The binder in these notes was a 66-residue minibinder, and its target was an Smr domain-containing protein from a Gemmatimonadota bacterium. The target surface it covered combined the edge of a strand, which the binder could extend by backbone pairing, with neighbouring helix faces and loops. Nothing here was tested at the bench: the structures were computed, and each effect on binding is a model's prediction.

Target sequence: MSKRRKRISEVAPKTTPRLSGTARLLSEIPTDRLDLHGLSAREAEVRVRHFLERHVRSSQGRVVHIITGKGTHSDGPAVLPGLVNGLLCGEFGQNVAEYAGLVGGGAIAVRIEG

Starting binder sequence: SPDEEEEYRNMKKLAEAVNANGGYVPPFVYRKEKGEKPVKGAVKLSKDDVDYIRAYVEQYEKERNQ

Backbone model:
Amino acid sequence: MSKRRKRISEVAPKTTPRLSGTARLLSEIPTDRLDLHGLSAREAEVRVRHFLERHVRSSQGRVVHIITGKGTHSDGPAVLPGLVNGLLCGEFGQNVAEYAGLVGGGAIAVRIEG
Amino acid sequence: SPDEEEEYRNMKKLAEAVNANGGYVPPFVYRKEKGEKPVKGAVKLSKDDVDYIRAYVEQYEKERNQ
Repeated sequence: MSKRRKRISEVAPKTTPRLSGTARLLSEIPTDRLDLHGLSAREAEVRVRHFLERHVRSSQGRVVHIITGKGTHSDGPAVLPGLVNGLLCGEFGQNVAEYAGLVGGGAIAVRIEG
Repeated sequence: SPDEEEEYRNMKKLAEAVNANGGYVPPFVYRKEKGEKPVKGAVKLSKDDVDYIRAYVEQYEKERNQ
């Protein structure tokens, strides 16, 4: 019989508080992911809007990831990260508690308000 | 489990970024905290968060290698 395993977060040092703020946002397992890489800006906008509309109703307090892919920094600014940022701080600003780019780039972690 | 492995991978990426950047995790495009305007730039993690992340990764890898 295998030993029942506690969540790995429970092995933290005794005096260390649990993760806070951005560290928690970036490490938390997302409840859903949307992959936009390779899409045009128009396709991506439609997909992101539909994705966020669903999750603002059903996923309050939860984290989702929006995968944008990396632009090449030698060719100019990446379109999809800017597009997603505009939606998160604009149209969905009241419904998004926090967001930040994942380590390594190519995706954005989003905590839904609630 | 798949959830535990994903959590480890996320923590490992944080640990590597912190080690490479002197305690900072670069949010590579955009960052917003509640009640704040979006900003671009690195985020300094607290010493407590860095210690937690490192301990978590070390313990996970130790158990995995047994």

On the target, the patch centred on three areas: L19, S20, A23, L26 and S27 along a loop and helix; I29 and R33 just beyond; and the strand around Y99 and A100, with C89 on a nearby helix. In the starting model, the binder's first helix (helix 1) lay over L26, S27 and I29. Its strand and the following loop met Y99 and A100, and its second helix (helix 2) sat over L19, S20 and A23. Each variant below was built on the best design so far, beginning with the starting design.

## Variant 1: M11F/P38Y

M11, on helix 1 of the binder, packed against target residues L19 and S27. P38, in a loop, packed against C89. Both were replaced by larger aromatic residues. Computed binding went down, and the starting design was kept. The model placed neither new ring reliably, so no new contacts could be read. Added bulk may have been hard to fit, but the pair does not show at which position.

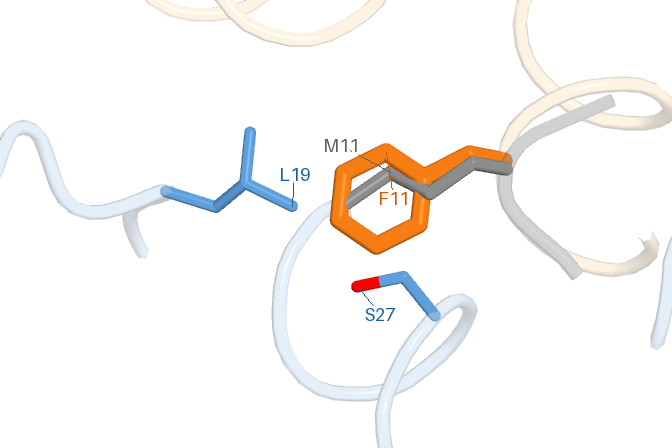
Close-up of M11F near target residues L19 and S27, with the old side chain in gray, the new one in orange and the target in blue. Only one of the repeated predictions is pictured each time, with dashes for its possible hydrogen bonds; only those that persist from model to model count as bonds in the text.

## Variant 2: E7D

E7 sat on helix 1 at the rim of the interface, only just reaching target residues S9 and I29. The replacement kept the negative charge on a shorter side chain. The predicted effect was negative, so E7 stayed. D7 had no dependable position in the model; its shorter reach is a plausible reason for the loss.

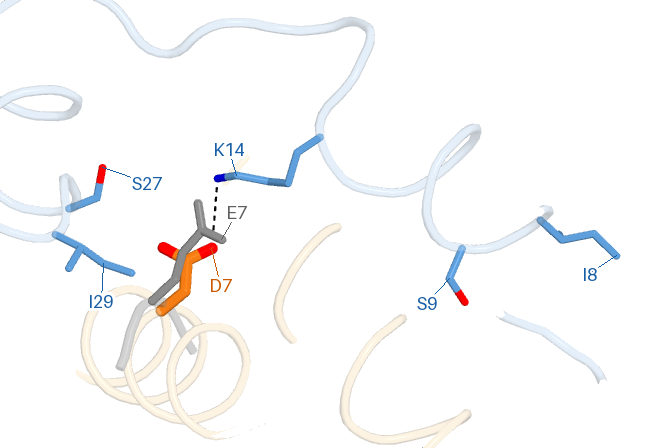
Close-up of E7D, with target residues I8, S9, K14, S27 and I29.

## Variant 3: K13Y

K13, also on helix 1, lay against V103 of the target. Tyrosine exchanged its flexible, charged chain for a rigid ring. Computed binding went down again, and K13 was retained. With Y13 poorly resolved, the cause stayed open, though the ring may simply have fitted less well beside V103.

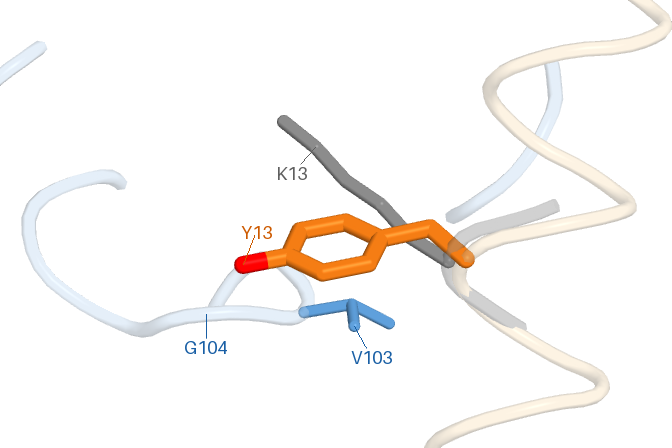
Close-up of K13Y, with target residues V103 and G104.

## Variant 4: K32E/Y60F

K32 did several jobs in the binder's loop: its side chain hydrogen-bonded to the backbone of V96 and packed on Y99, while its backbone paired with that of Y99. Y60, on helix 2, packed on I8. The variant reversed the charge at 32 and removed a hydroxyl at 60. The predicted effect was negative, and neither replacement was carried forward. The new contacts were too uncertain to interpret. Losing the lysine's hydrogen bond is a likely contributor, but the two changes were not separated.

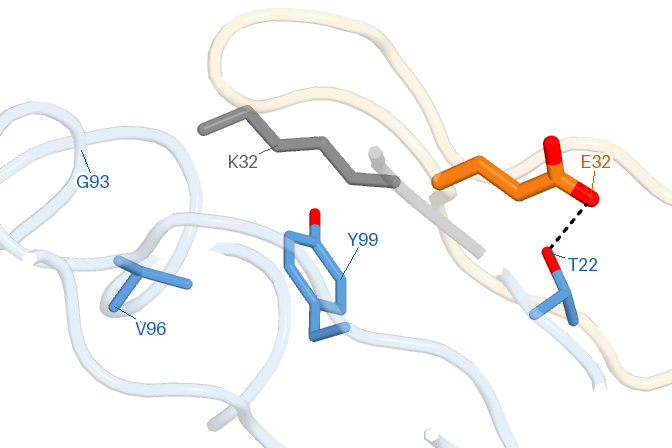
Close-up of K32E, with target residues T22, G93, V96 and Y99.

## Variant 5: Y30K

Y30, on the binder's strand, packed over P81, G82 and N85 of the target. Lysine replaced its aromatic ring with a flexible, positively charged chain. Down went computed binding, and Y30 remained. The model did not settle on a position for K30, but the loss of the ring's broad packing surface probably mattered.

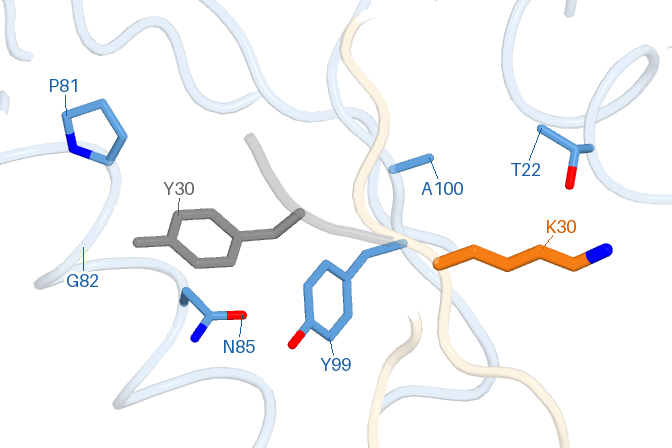
Close-up of Y30K laid onto the earlier design's pose, with target residues T22, P81, G82, N85, Y99 and A100.

## Variant 6: F28G

F28 sat in the loop before the strand and made no lasting contact with the target. Glycine removed its side chain entirely. Computed binding was essentially unchanged, and the best design so far stayed as it was. G28 came only marginally close to G101 and L102, while Y52 elsewhere lost its packing on T16. The flat result fits a phenylalanine that had been contributing little.

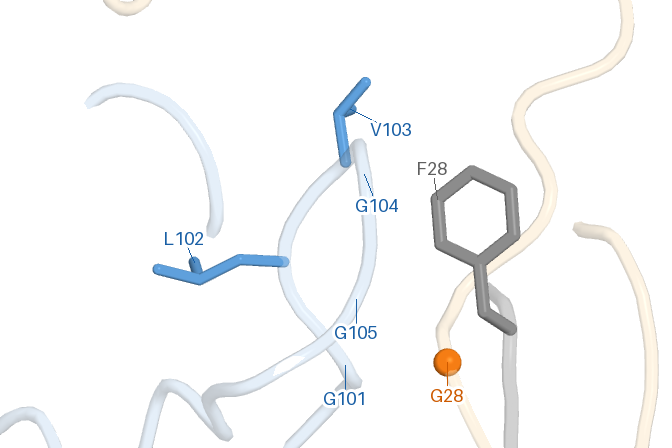
Close-up of F28G, with target residues G101, L102, V103, G104 and G105.

## Variant 7: F28P/Y30H

This variant returned to F28, still without a steady partner, and to Y30, still over P81, G82 and N85. Proline went in at 28 and histidine, a smaller and more polar ring, at 30. The predicted effect was negative, and both were dropped. Neither new residue could be placed with confidence. Proline's rigid backbone may have disturbed the approach to the strand, but the result cannot be assigned to either replacement.

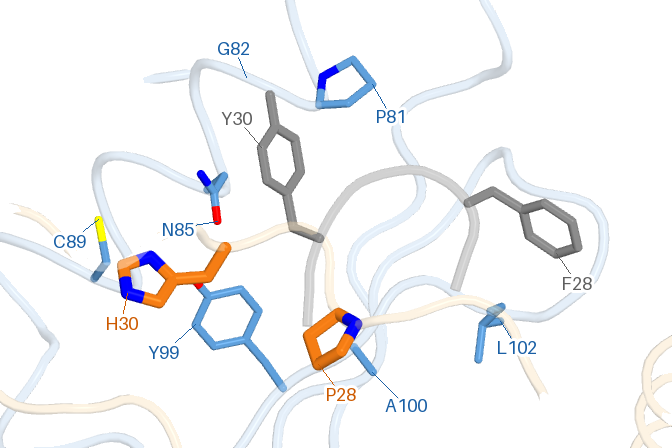
Close-up of Y30H and F28P, with target residues P81, G82, N85, C89, Y99, A100 and L102.

## Variant 8: Y30Q/D49V

Y30 kept the contacts just described. D49, on helix 2, packed on L19 and A23 and hydrogen-bonded to S20, both to its backbone and to its side chain. Glutamine removed the ring at 30; valine removed the charge at 49. Computed binding went down, and the design was left unchanged. The interface around both positions was unclear in the model. Valine's side chain cannot form hydrogen bonds, which may explain part of the drop, though the Y30Q share is unknown.

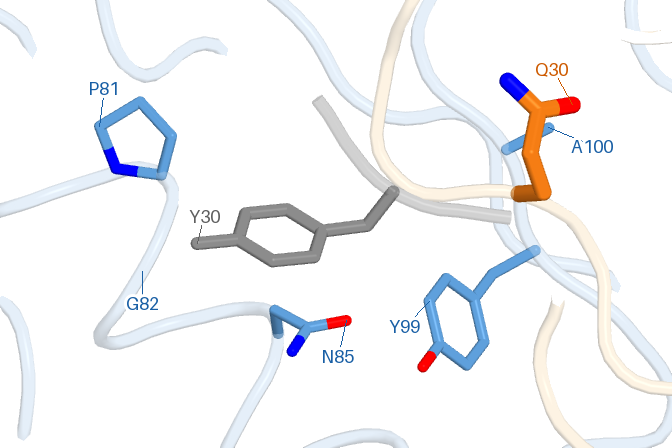
Close-up of Y30Q, with target residues P81, G82, N85, Y99 and A100.

## Variant 9: L14I

L14, in the middle of helix 1, packed on L26 and S27. Isoleucine has the same number of carbons but branches closer to the backbone. Computed binding went up, and I14 was carried forward. The new residue touched the same two target residues, while A17 lost V103 and Y52 lost T16. The contact list therefore does not explain the gain; a better fit of the branched shape is only a possibility.

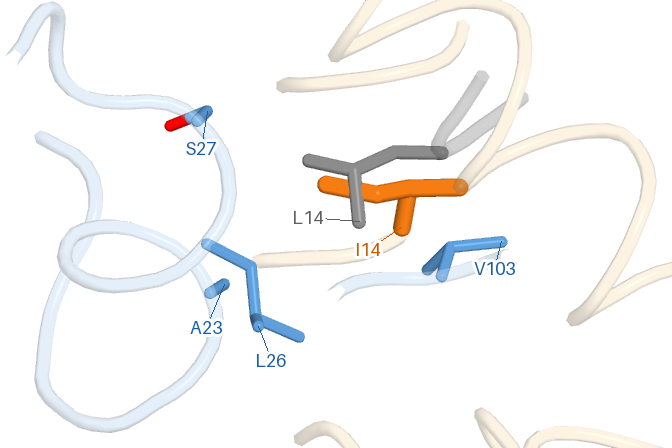
Close-up of L14I, with target residues A23, L26, S27 and V103.

## Variant 10: E7N/R31M

In the best design so far, E7 packed on I29. R31, on the strand, packed on Y99 and paired with it backbone to backbone, and its side chain hydrogen-bonded to the backbone of G93 and V96. The predicted effect of the two replacements was negative, so neither was kept. N7 still met I29, and M31 kept its packing and backbone pairing with Y99. Missing were the side chain's hydrogen bonds, which methionine could not replace; that probably hurt, even though Y60 gained a contact with I8.

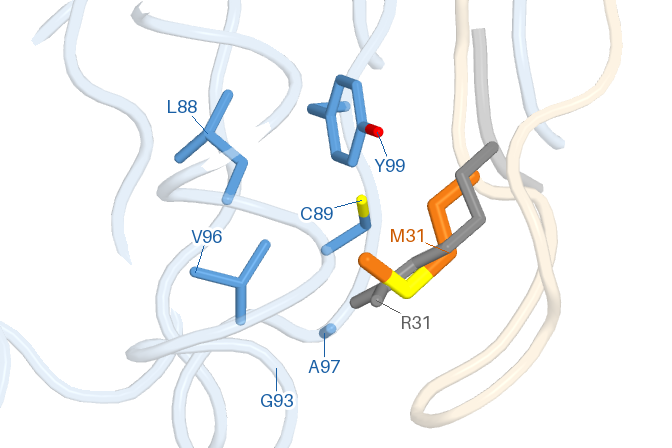
Close-up of R31M, with target residues L88, C89, G93, V96, A97 and Y99.

## Variant 11: E7Y/Y30H

E7 still packed on I29, and Y30 now packed on A100. The variant put a large aromatic residue at 7 and a smaller ring at 30. Computed binding went up, and both replacements joined the best design so far. Y7 covered S27 as well as I29, H30 held on to A100, and Y52 gained R18. The broader packing of Y7 is a reasonable explanation, but the pair was never split.

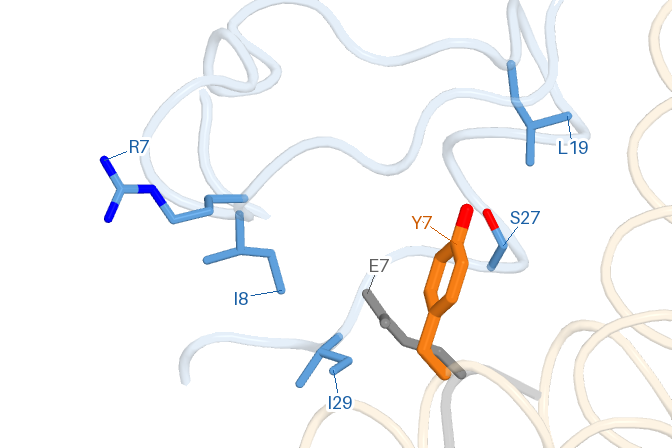
Close-up of E7Y, with target residues R7, I8, L19, S27 and I29.

## Variant 12: I14V/R31E

I14 packed on L26 and S27. R31 packed on V96 and Y99, paired with the backbone of Y99, and reached the backbone of G93 and V96 through its side chain. Valine trimmed the first; glutamate reversed the charge of the second. Computed binding went down sharply, and both were rejected. No trustworthy contacts emerged for either. Loss of the arginine's hydrogen bonds may have weighed heavily, but the smaller valine could also have contributed.

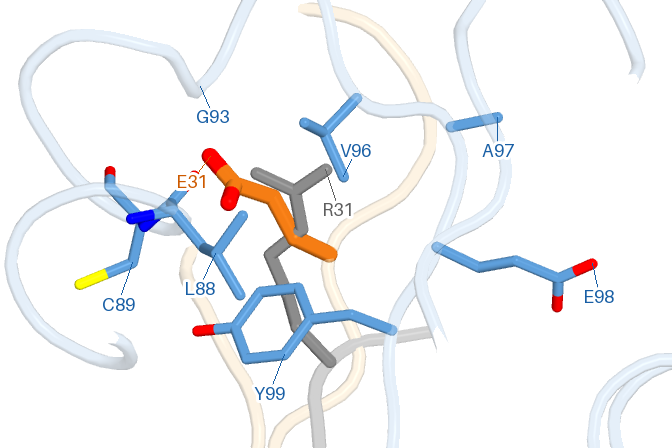
Close-up of R31E, with target residues L88, C89, G93, V96, A97, E98 and Y99.

## Variant 13: I14F/V43Q

I14 again faced L26 and S27, while V43, in a loop, packed on T22. Here the first became a bulky ring and the second a longer, polar chain. The predicted effect was strongly negative, and the design stood. The model was unsure of both new side chains. Extra bulk at 14 or polarity at 43 might be responsible, and this variant cannot choose between them.

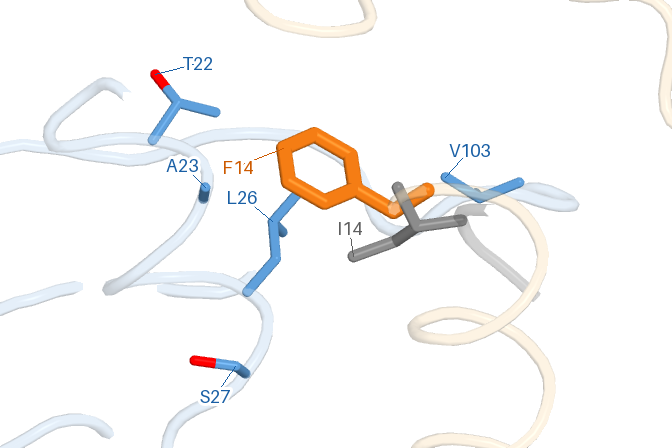
Close-up of I14F, with target residues T22, A23, L26, S27 and V103.

## Variant 14: D49N

D49 still packed on L19 and A23 and made both hydrogen bonds to S20. Asparagine is nearly the same size but uncharged. Computed binding held level, and D49 was retained. N49 reproduced every one of those contacts, suggesting that hydrogen bonding mattered more here than charge. Elsewhere, F28 picked up P81 and I108, and Y52 exchanged R18 for T16.

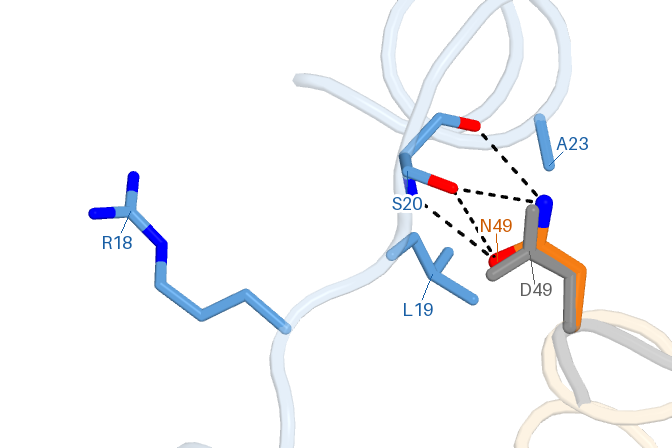
Close-up of D49N, with target residues R18, L19, S20 and A23.

## Variant 15: R64K

R64, near the end of helix 2, had no steady target contact. Lysine preserved its positive charge. There was no real change in computed binding, and R64 stayed. K64 found no steady partner either, as might be expected of a like-for-like swap away from the interface.

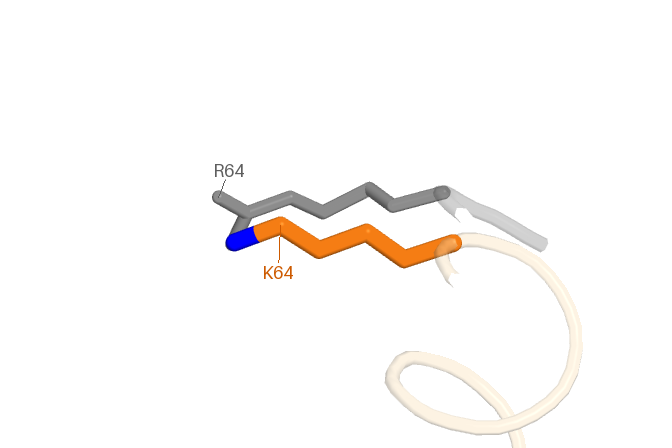
Close-up of R64K, with no target residue close enough to be drawn.

## Variant 16: K34A

K34, in the loop after the strand, packed on Q94 and E113 and formed a salt bridge with E113. Alanine removed both the length and the charge. Computed binding went down, and K34 was kept. The binder's pose shifted, leaving A34 without a steady contact. H30 lost A100 and R31 lost its hydrogen bond to G93, while F28 and H30 formed new backbone pairings with G101 and Y99. The disturbed strand contacts probably account for some of the loss.

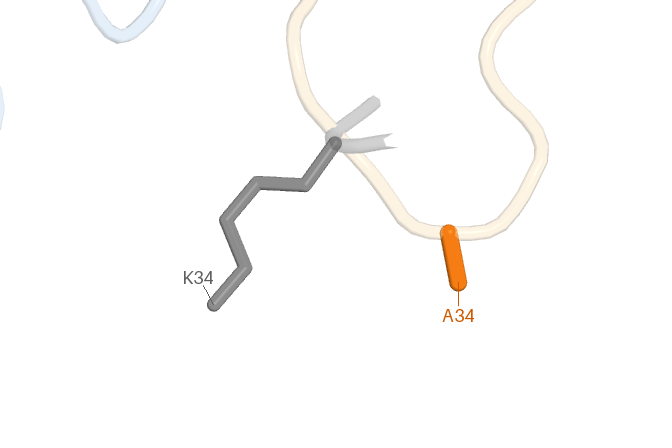
Close-up of K34A, with the old binder laid onto the new pose and no target residue close enough to be drawn.

## Variant 17: E6D/M11F

E6, on helix 1, packed on I29 and formed a salt bridge with R33. M11 packed on L19 and S27. Aspartate shortened the acidic side chain, and phenylalanine brought back the ring seen in the first variant. The predicted effect was strongly negative, and neither was adopted. The new contacts could not be read. Aspartate may have been too short to hold R33, but M11F shared the variant, so the blame stays divided.

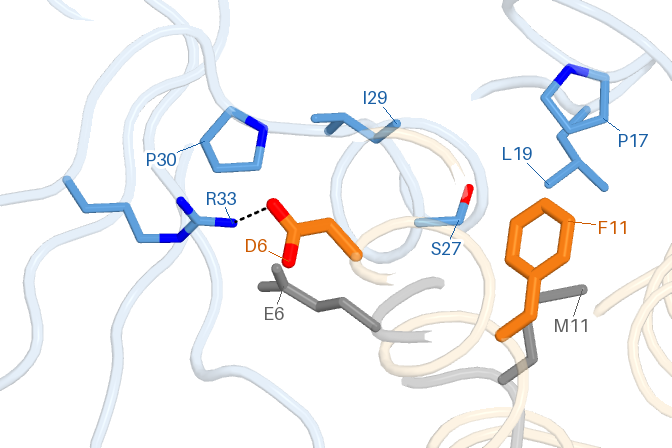
Close-up of E6D and M11F, with target residues P17, L19, S27, I29, P30 and R33.

## Variant 18: K34A/E58K

K34 still held Q94 and E113. E58, on helix 2, had no steady target contact. The variant repeated alanine at 34 and reversed the charge at 58. Computed binding went up, and both replacements were carried forward. A34 packed on Q94 and its backbone paired with A97, while R31 gained a side-chain hydrogen bond to the backbone of L88. K58 still touched nothing steadily. K34A alone had fared worse, so the result depended on the combination, but the contacts do not show how E58K helped.

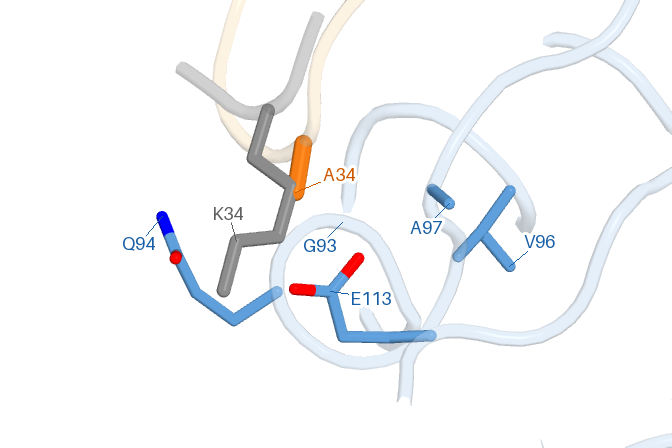
Close-up of K34A, with target residues G93, Q94, V96, A97 and E113.

## The final design

This last variant was the best overall. It carried E7Y, L14I, Y30H, K34A and E58K, and its computed binding was far above that of the starting design.

Final binder sequence: SPDEEEYYRNMKKIAEAVNANGGYVPPFVHRKEAGEKPVKGAVKLSKDDVDYIRAYVKQYEKERNQ

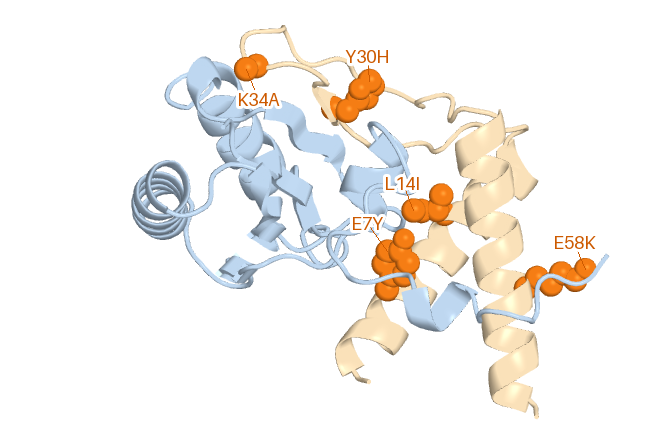
The whole final complex, with the target in pale blue, the binder in pale orange and the side chains that differ from the start as orange spheres.

## What this target wants from a binder

The predictions favored a helix 1 that packs closely on the target. Position 14 wanted a medium-sized, branched hydrophobic residue: isoleucine beat leucine, while valine and phenylalanine appeared only in losing pairs. Position 7 seemed to suit a broad aromatic over S27 and I29, although Y7 arrived together with H30. Keeping E6 near R33 and M11 over L19 and S27 was the safer choice, since their replacements were tested only in combinations that lost.

On the strand, R31 was best left as a long, positive side chain that could hydrogen-bond to the target's backbone; both variants that changed it lost, each with a second replacement. At position 30, lysine was unfavorable, while histidine lost in one pair and won in another, so its value depended on its setting. Position 34 tolerated alanine only alongside E58K.

On helix 2, position 49 wanted a small side chain able to hydrogen-bond to S20, as aspartate and asparagine both did. What the predictions advised against was shortening E7, putting a ring at K13, and, with less certainty, reversing the charge at K32 or R31. Positions without steady contacts, such as 28 and 64, offered little to gain from simple swaps, though E58K is a reminder that contact lists do not explain everything.